Side-chain mutations in a nanobody against CheW

The starting design is a 125-residue nanobody that rests its CDR3 loop against strands, loops and a helix of CheW, a bacterial chemotaxis protein. All structures and binding outcomes here are computed, not measured.

CheW target: MAQIDVPVLSTAAAAAHTFRACLFVIAGEWLAIDLRYVREVFPVESVTPVPKMPSVLVGVANLRGTVMPLVDIRPALGLPPAPVPQKLAVVIKHGPQQAGLLIDDVPEIRTVSADALLTPPSQADRSAQPFIAALLPIDGKMGGLIEVPALLSIVERG

Starting nanobody: QVQLVESGGGSVQAGGSLRLSCAASGQTLSDYSTGWFRQAPGKEREGVAALTRGGGTTYYADSVKGRFTVSLDNAKNTVYLQMNSLKPEDTALYYCAATPIYISWWPFKSLWDYWGQGTQVTVSA

Computed backbone of the complex, before any changes:
């Protein structure tokens, strides 16, 4: 059995097939992001609308002097609009790209077994959920693992 | 993998001081937000103090502001909690915690990834 050597965790045995994830809820649905893409969780106190934005962007927030684009993924997941403005965001980053993903409640960090990941069905509509890389069981329900580079690419293509 | 080991707990009379230490191994704490939580018997674990990743901001529970100070010594890879003017209500098991994310809010324990085993602080009247 080959060990996976993760440079950031050189003293850990590559816990074969596990990773740390940031778990959160949007419209009652569990979602997960590999913790390596997550920079911050912050309260959204005000949103500045920006004209001519891609539909996935709801505006920008000022995060300690940095302009942070705010993303609402409910429409892309076929989920209903939020009944009240979402007050929390998870900052995700991949290379030079970053955005604040609007969420419903405080997220949780957990260890996820890669062996628990399920490939989305081959007949799943990828055009409706282009950034869900895998499914995983979370607390008795099936949740989605977000592919952060894919999500950030959608944000940038506006 | 970050391993956190607390020390410096003990018994002290009200009005006294203690300094807790949390030595880290496996990773450099400057890449982590670090903090202190405490749990008194019969109560939920609560946040006491935190230092954001990068060391730019500190947070304190209202009950300890002005009395407690959190700090990081990068050379020793150790976070400290200086506790002054101690009161009997400060009696608790004190835990060190760390997380790789930037803490913008205080104090959501669900966002803290690594925890020490705790050190007891007892403050007598």
């Amino acid at each position: 059995m080959a060990q996976i050597d993760v440079p950031v965790l050189s003293t850990a045995a590559a816990a074969a097939h596990t990773f740390r994830a940031c778990l959160f809820v949007i419209a009652g649905e569990w979602l997960a992001i590999d913790l390596r893409y997550v920079r911050e969780v912050f309260p959204v106190e005000s949103v500045t609308p920006v004209p001519k934005m891609p539909s996935v962007l709801v505006g920008v927030a000022n995060l300690r002097g940095t302009v942070m684009p705010l993303v609402d993924i409910r429409p892309a997941l076929g989920l209903p609009p939020a009944p009240v403005p979402q007050k929390l965001a998870v900052v995700i980053k991949h290379g030079p790209q970053q955005a604040g993903l609007l969420i419903d409640d405080v997220p949780e960090i957990r260890t996820v077994s890669a062996d628990a990941l399920l490939t989305p069905p081959s007949q799943a509509d990828r055009s409706a959920q282009p950034f869900i890389a895998a499914l995983l069981p979370i607390d008795g329900k099936m949740g989605g693992l977000i592919e952060v580079p894919a999500l950030l690419s959608i944000v940038e293509r506006g | 993998q970050v391993q956190l080991v607390e020390s410096g707990g003990g018994s002290v009379q009200a009005g006294g001081s203690l300094r807790l230490s949390c030595a880290a191994s496996g990773q450099t704490l400057s890449d982590y937000s670090t903090g202190w939580f405490r749990q008194a018997p019969g109560k939920e674990r609560e946040g006491v103090a935190a230092l954001t990743r990068g060391g730019g901001t500190t947070y304190y529970a209202d009950s300890v502001k002005g009395r407690f100070t959190v700090s990081l010594d990068n050379a020793k890879n150790t976070v400290y909690l200086q506790m002054n003017s101690l009161k009997p209500e400060d009696t608790a098991l004190y835990y060190c915690a760390a997380t790789p994310i930037y803490i913008s809010w205080w104090p959501f324990k669900s966002l803290w990834d690594y925890w020490g085993q705790g050190t007891q602080v007892t403050v007598s009247a």

Numbering is sequential along each chain. Binder Y102 and S110 form backbone hydrogen bonds with target R39 and I109, respectively, while binder W105, F108 and L111 cover nonpolar surface.

1. The mutation is L to Y at position 111, where the binder's leucine packs against target V41, V106 and P107. Is the variant predicted to bind worse? Result: Yes, far worse, and leucine stays. No reliable pose emerges, perhaps because the ring is too bulky for this patch.

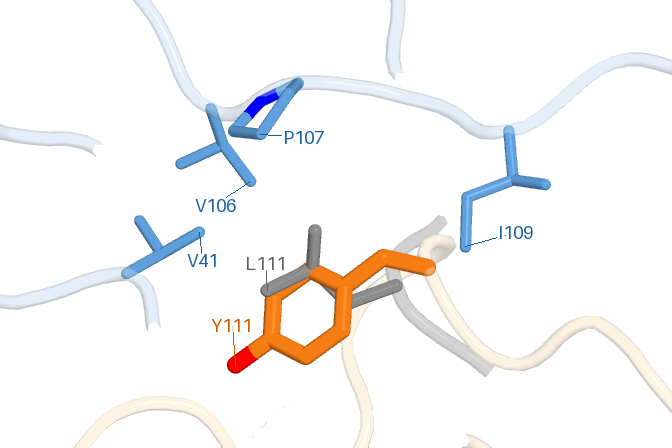
L to Y at position 111, with the old side chain gray, the new one orange, and target V41, V106, P107 and I109 blue. Each close-up shows one of several predicted models, with close polar atoms joined by dashes; the text counts only contacts that most of the models share.

2. Binder Y102 lies against target E40 and R64. Would skipping Y to I at position 102 mean missing a better binder? Result: No, predicted binding is about the same, so tyrosine stays. Isoleucine keeps the R39 backbone bond and E40 packing, suggesting that the lost R64 contact is dispensable.

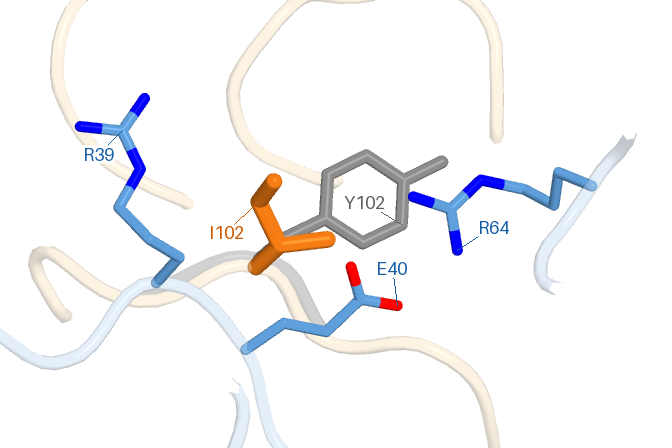
Y to I at position 102, beside target R39, E40 and R64.

3. Y to F at position 102 removes the hydroxyl from the ring beside target E40 and R64. Is this predicted to strengthen or weaken binding? Result: To weaken it greatly, leaving no dependable pose. The contacts do not explain why, since the tolerated isoleucine also lacks a hydroxyl.

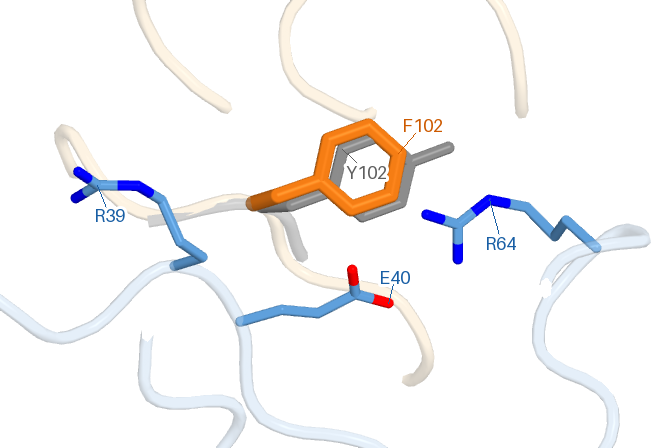
Y to F at position 102, beside target R39, E40 and R64.

4. Binder S110 hydrogen-bonds to the backbone of target P107 and touches E108. Is S to I at position 110 expected to worsen binding? Result: Yes, severely. The nanobody cannot be placed with confidence, possibly because a branched, nonpolar group replaces a small hydrogen-bond donor.

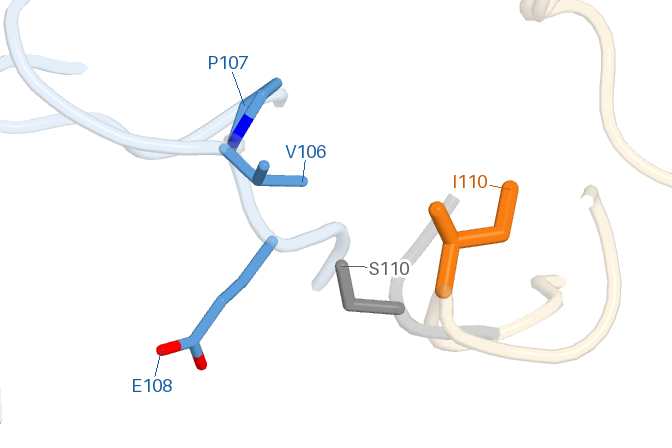
S to I at position 110, near target V106, P107 and E108.

5. Binder D113 forms a salt bridge with target R20 and touches I109. Would passing over D to V at position 113 mean missing a better binder? Result: Yes, predicted binding improves, and valine enters the working design. It packs against R20 and I109, while binder W105 gains a hydrogen bond to the backbone of target V41. Together these may outweigh the salt bridge, a bond often worth little near water.

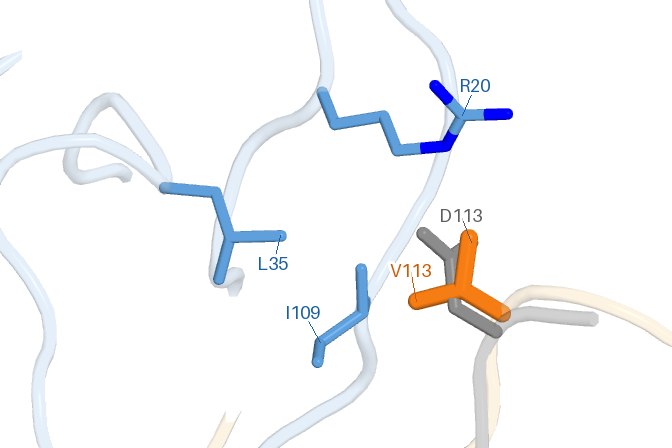
D to V at position 113, with target R20, L35 and I109.

6. L to Q at position 111 replaces the leucine on target V41, V106 and P107 with a polar residue. Does predicted binding rise or fall? Result: It falls sharply, with no trustworthy pose. This nonpolar patch probably offers an amide little in return for shedding water.

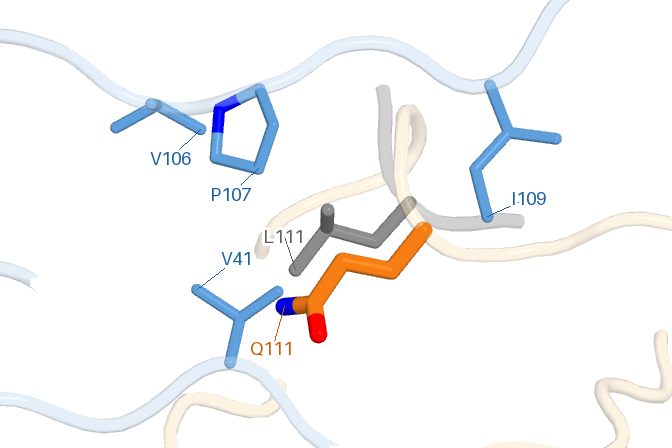
L to Q at position 111, with target V41, V106, P107 and I109.

7. L to A at position 111 shortens that same leucine. Is the variant expected to bind worse? Result: Yes, much worse, and its placement is uncertain. Alanine likely leaves a gap, so the site seems to need both leucine's size and its nonpolar character.

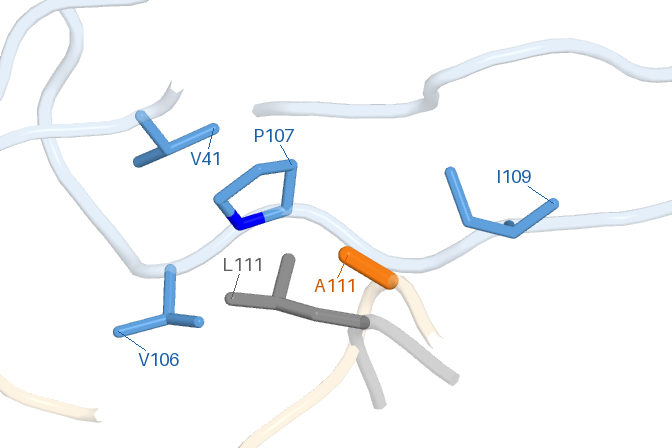
L to A at position 111, with target V41, V106, P107 and I109.

8. Binder V113 rests on target R20 and I109. Would omitting V to W at position 113 mean missing a better binder? Result: No, predicted binding declines steeply, and valine stays. No reliable complex forms in the prediction, perhaps because the indole is too large.

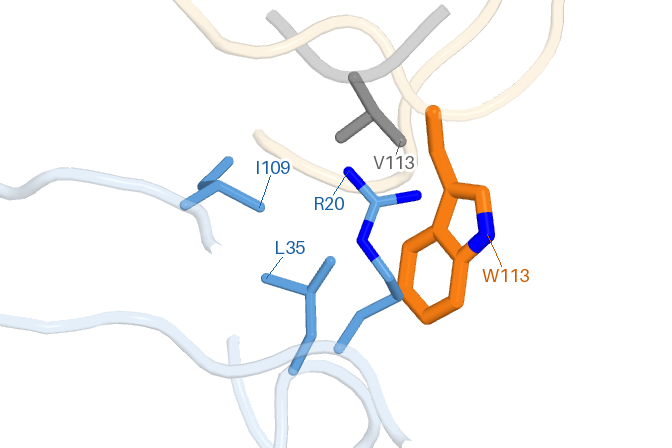
V to W at position 113, with target R20, L35 and I109.

9. S to K at position 110 replaces the serine that bonds to target P107 and touches E108. Is this predicted to strengthen or weaken binding? Result: To weaken it. Lysine keeps the E108 packing and I109 backbone bond but makes no salt bridge. The P107 hydrogen bond disappears, which likely accounts for the decline.

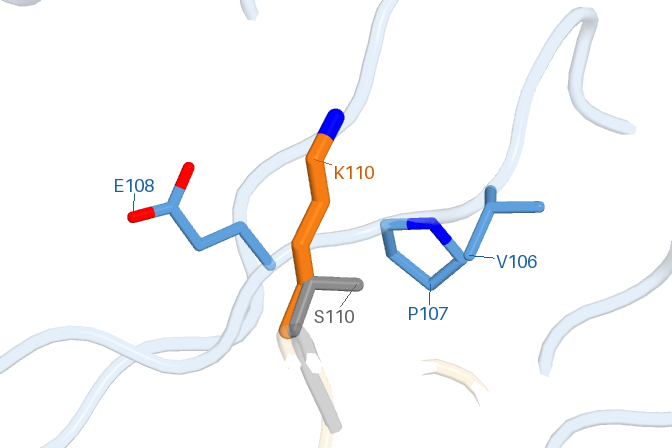
S to K at position 110, near target V106, P107 and E108.

10. Binder F108 leans on target V106. Is F to L at position 108 expected to worsen binding? Result: No, the two are about equal, and phenylalanine stays. Leucine still reaches V106, so a ring seems unnecessary. Elsewhere, binder S104 gains packing against target E40 and F42, while binder W105 loses its bond to target V41.

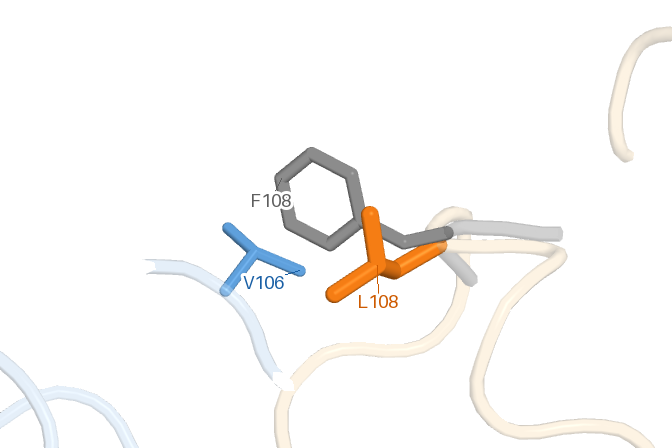
F to L at position 108, beside target V106.

11. Y to W at position 102 enlarges the ring lying on target E40 and R64. Would leaving it out mean missing a better binder? Result: No, predicted binding is far weaker, without a credible pose. Bulk may contribute, but size alone cannot explain this position, given phenylalanine's result.

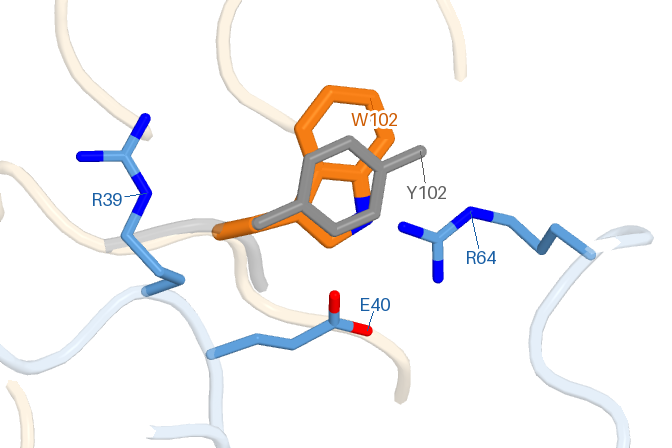
Y to W at position 102, beside target R39, E40 and R64.

12. Binder T99 only grazes target I109. Is T to V at position 99 predicted to strengthen or weaken binding? Result: To weaken it greatly, leaving the pose unresolved. So slight a contact does not explain the loss, though threonine's hydroxyl might help shape CDR3.

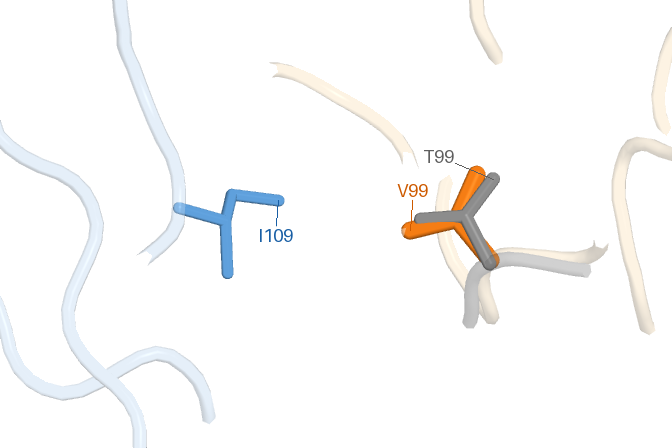
T to V at position 99, near target I109.

13. S to N at position 110 puts an amide in place of the hydroxyl bonded to target P107. Is the variant predicted to bind worse? Result: Yes, worse. Contacts with target E108 and I109 persist, but the P107 bond goes, as does binder W105's bond to target V41. Polarity apparently cannot substitute for serine's geometry.

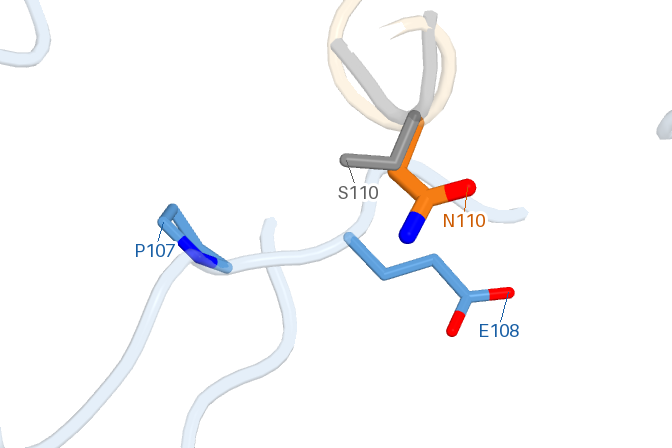
S to N at position 110, near target P107 and E108, with the old binder laid onto the new pose.

14. Binder S104 hydrogen-bonds to target E40. Would dropping S to F at position 104 mean missing a better binder? Result: No, predicted binding is much poorer, with no convincing placement. Phenylalanine's side chain cannot make that bond and may crowd the site.

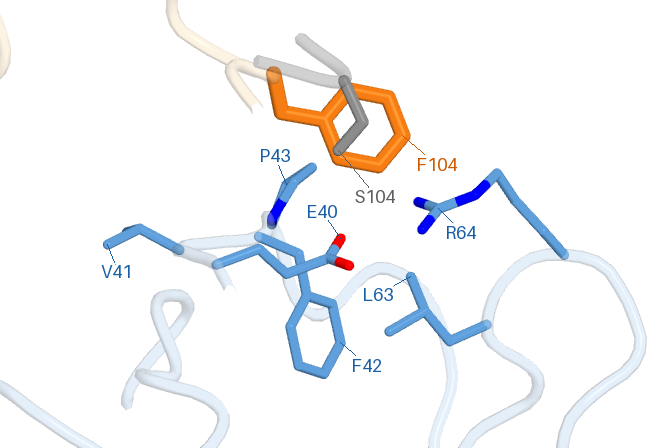
S to F at position 104, with target residues including E40, F42 and R64.

15. Binder W105 bonds to the backbone of target V41 and packs against V41, P43 and L88. Is W to I at position 105 predicted to strengthen or weaken binding? Result: To strengthen it greatly, and isoleucine joins V113 in the working design. It gives up the hydrogen bond, keeps the packing partners and also reaches target V106. Binder S104 gains packing against target E40 and F42. The compact side chain probably fits this nonpolar patch better and lets the loop settle.

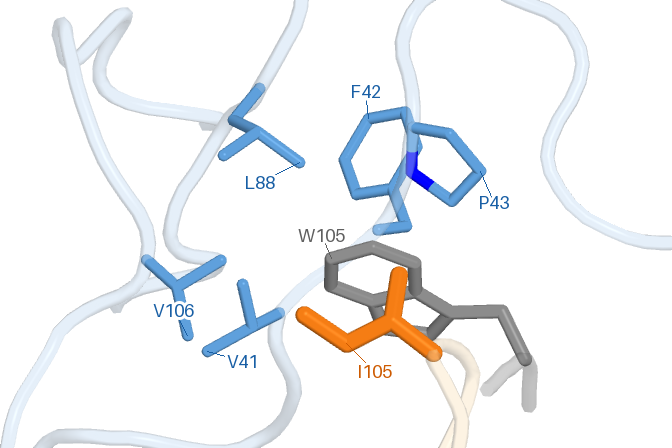
W to I at position 105, with target V41, F42, P43, L88 and V106.

16. Binder S104 now bonds to target E40 and packs against E40 and F42. Is S to V at position 104 expected to worsen binding? Result: Yes, by a wide margin, so serine stays. Valine touches target F42 and P43 but loses E40, and binder I101 loses contact with target V38. As with phenylalanine, the missing hydroxyl is a likely cause.

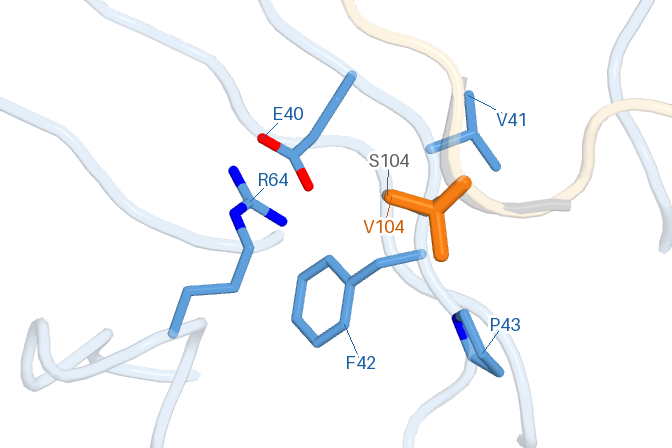
S to V at position 104, with target residues including E40, F42 and P43.

The best design combines D to V at position 113 with W to I at position 105. Its interface is confidently modelled, and it is predicted to bind far better than the start.

Final nanobody: QVQLVESGGGSVQAGGSLRLSCAASGQTLSDYSTGWFRQAPGKEREGVAALTRGGGTTYYADSVKGRFTVSLDNAKNTVYLQMNSLKPEDTALYYCAATPIYISIWPFKSLWVYWGQGTQVTVSA

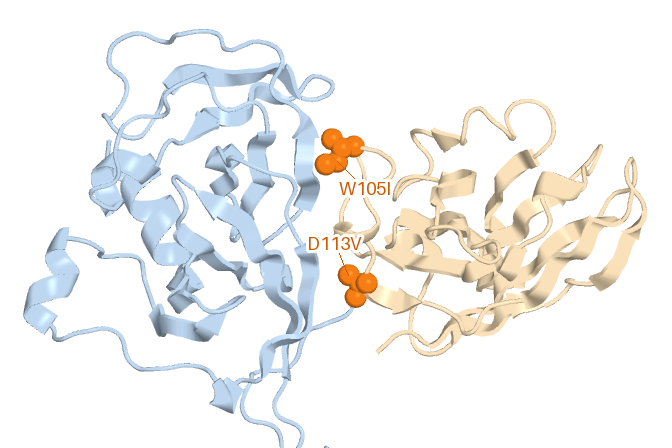
The final complex, with CheW pale blue, the nanobody pale orange and the mutated side chains as orange spheres.

Against CheW, the predictions favor a CDR3 held by backbone bonds to target R39 and I109 and bearing medium-sized aliphatic side chains. Binder I105 covers target V41, P43, L88 and V106, binder L111 meets target V106 and P107, and binder V113 lies on target R20 and I109. They also favor serine at binder positions 104 and 110, bonding to target E40 and the P107 backbone, respectively. Binder position 102 accepts tyrosine or isoleucine, 108 accepts phenylalanine or leucine, and 99 prefers threonine to valine.

In the binder, the predictions argue against large aromatics at 105, 111 and 113, a small or polar residue at 111, phenylalanine or tryptophan at 102, and larger replacements for S104 or S110. At 105 and 113, snug nonpolar packing appears to be worth more than the polar bond it replaces.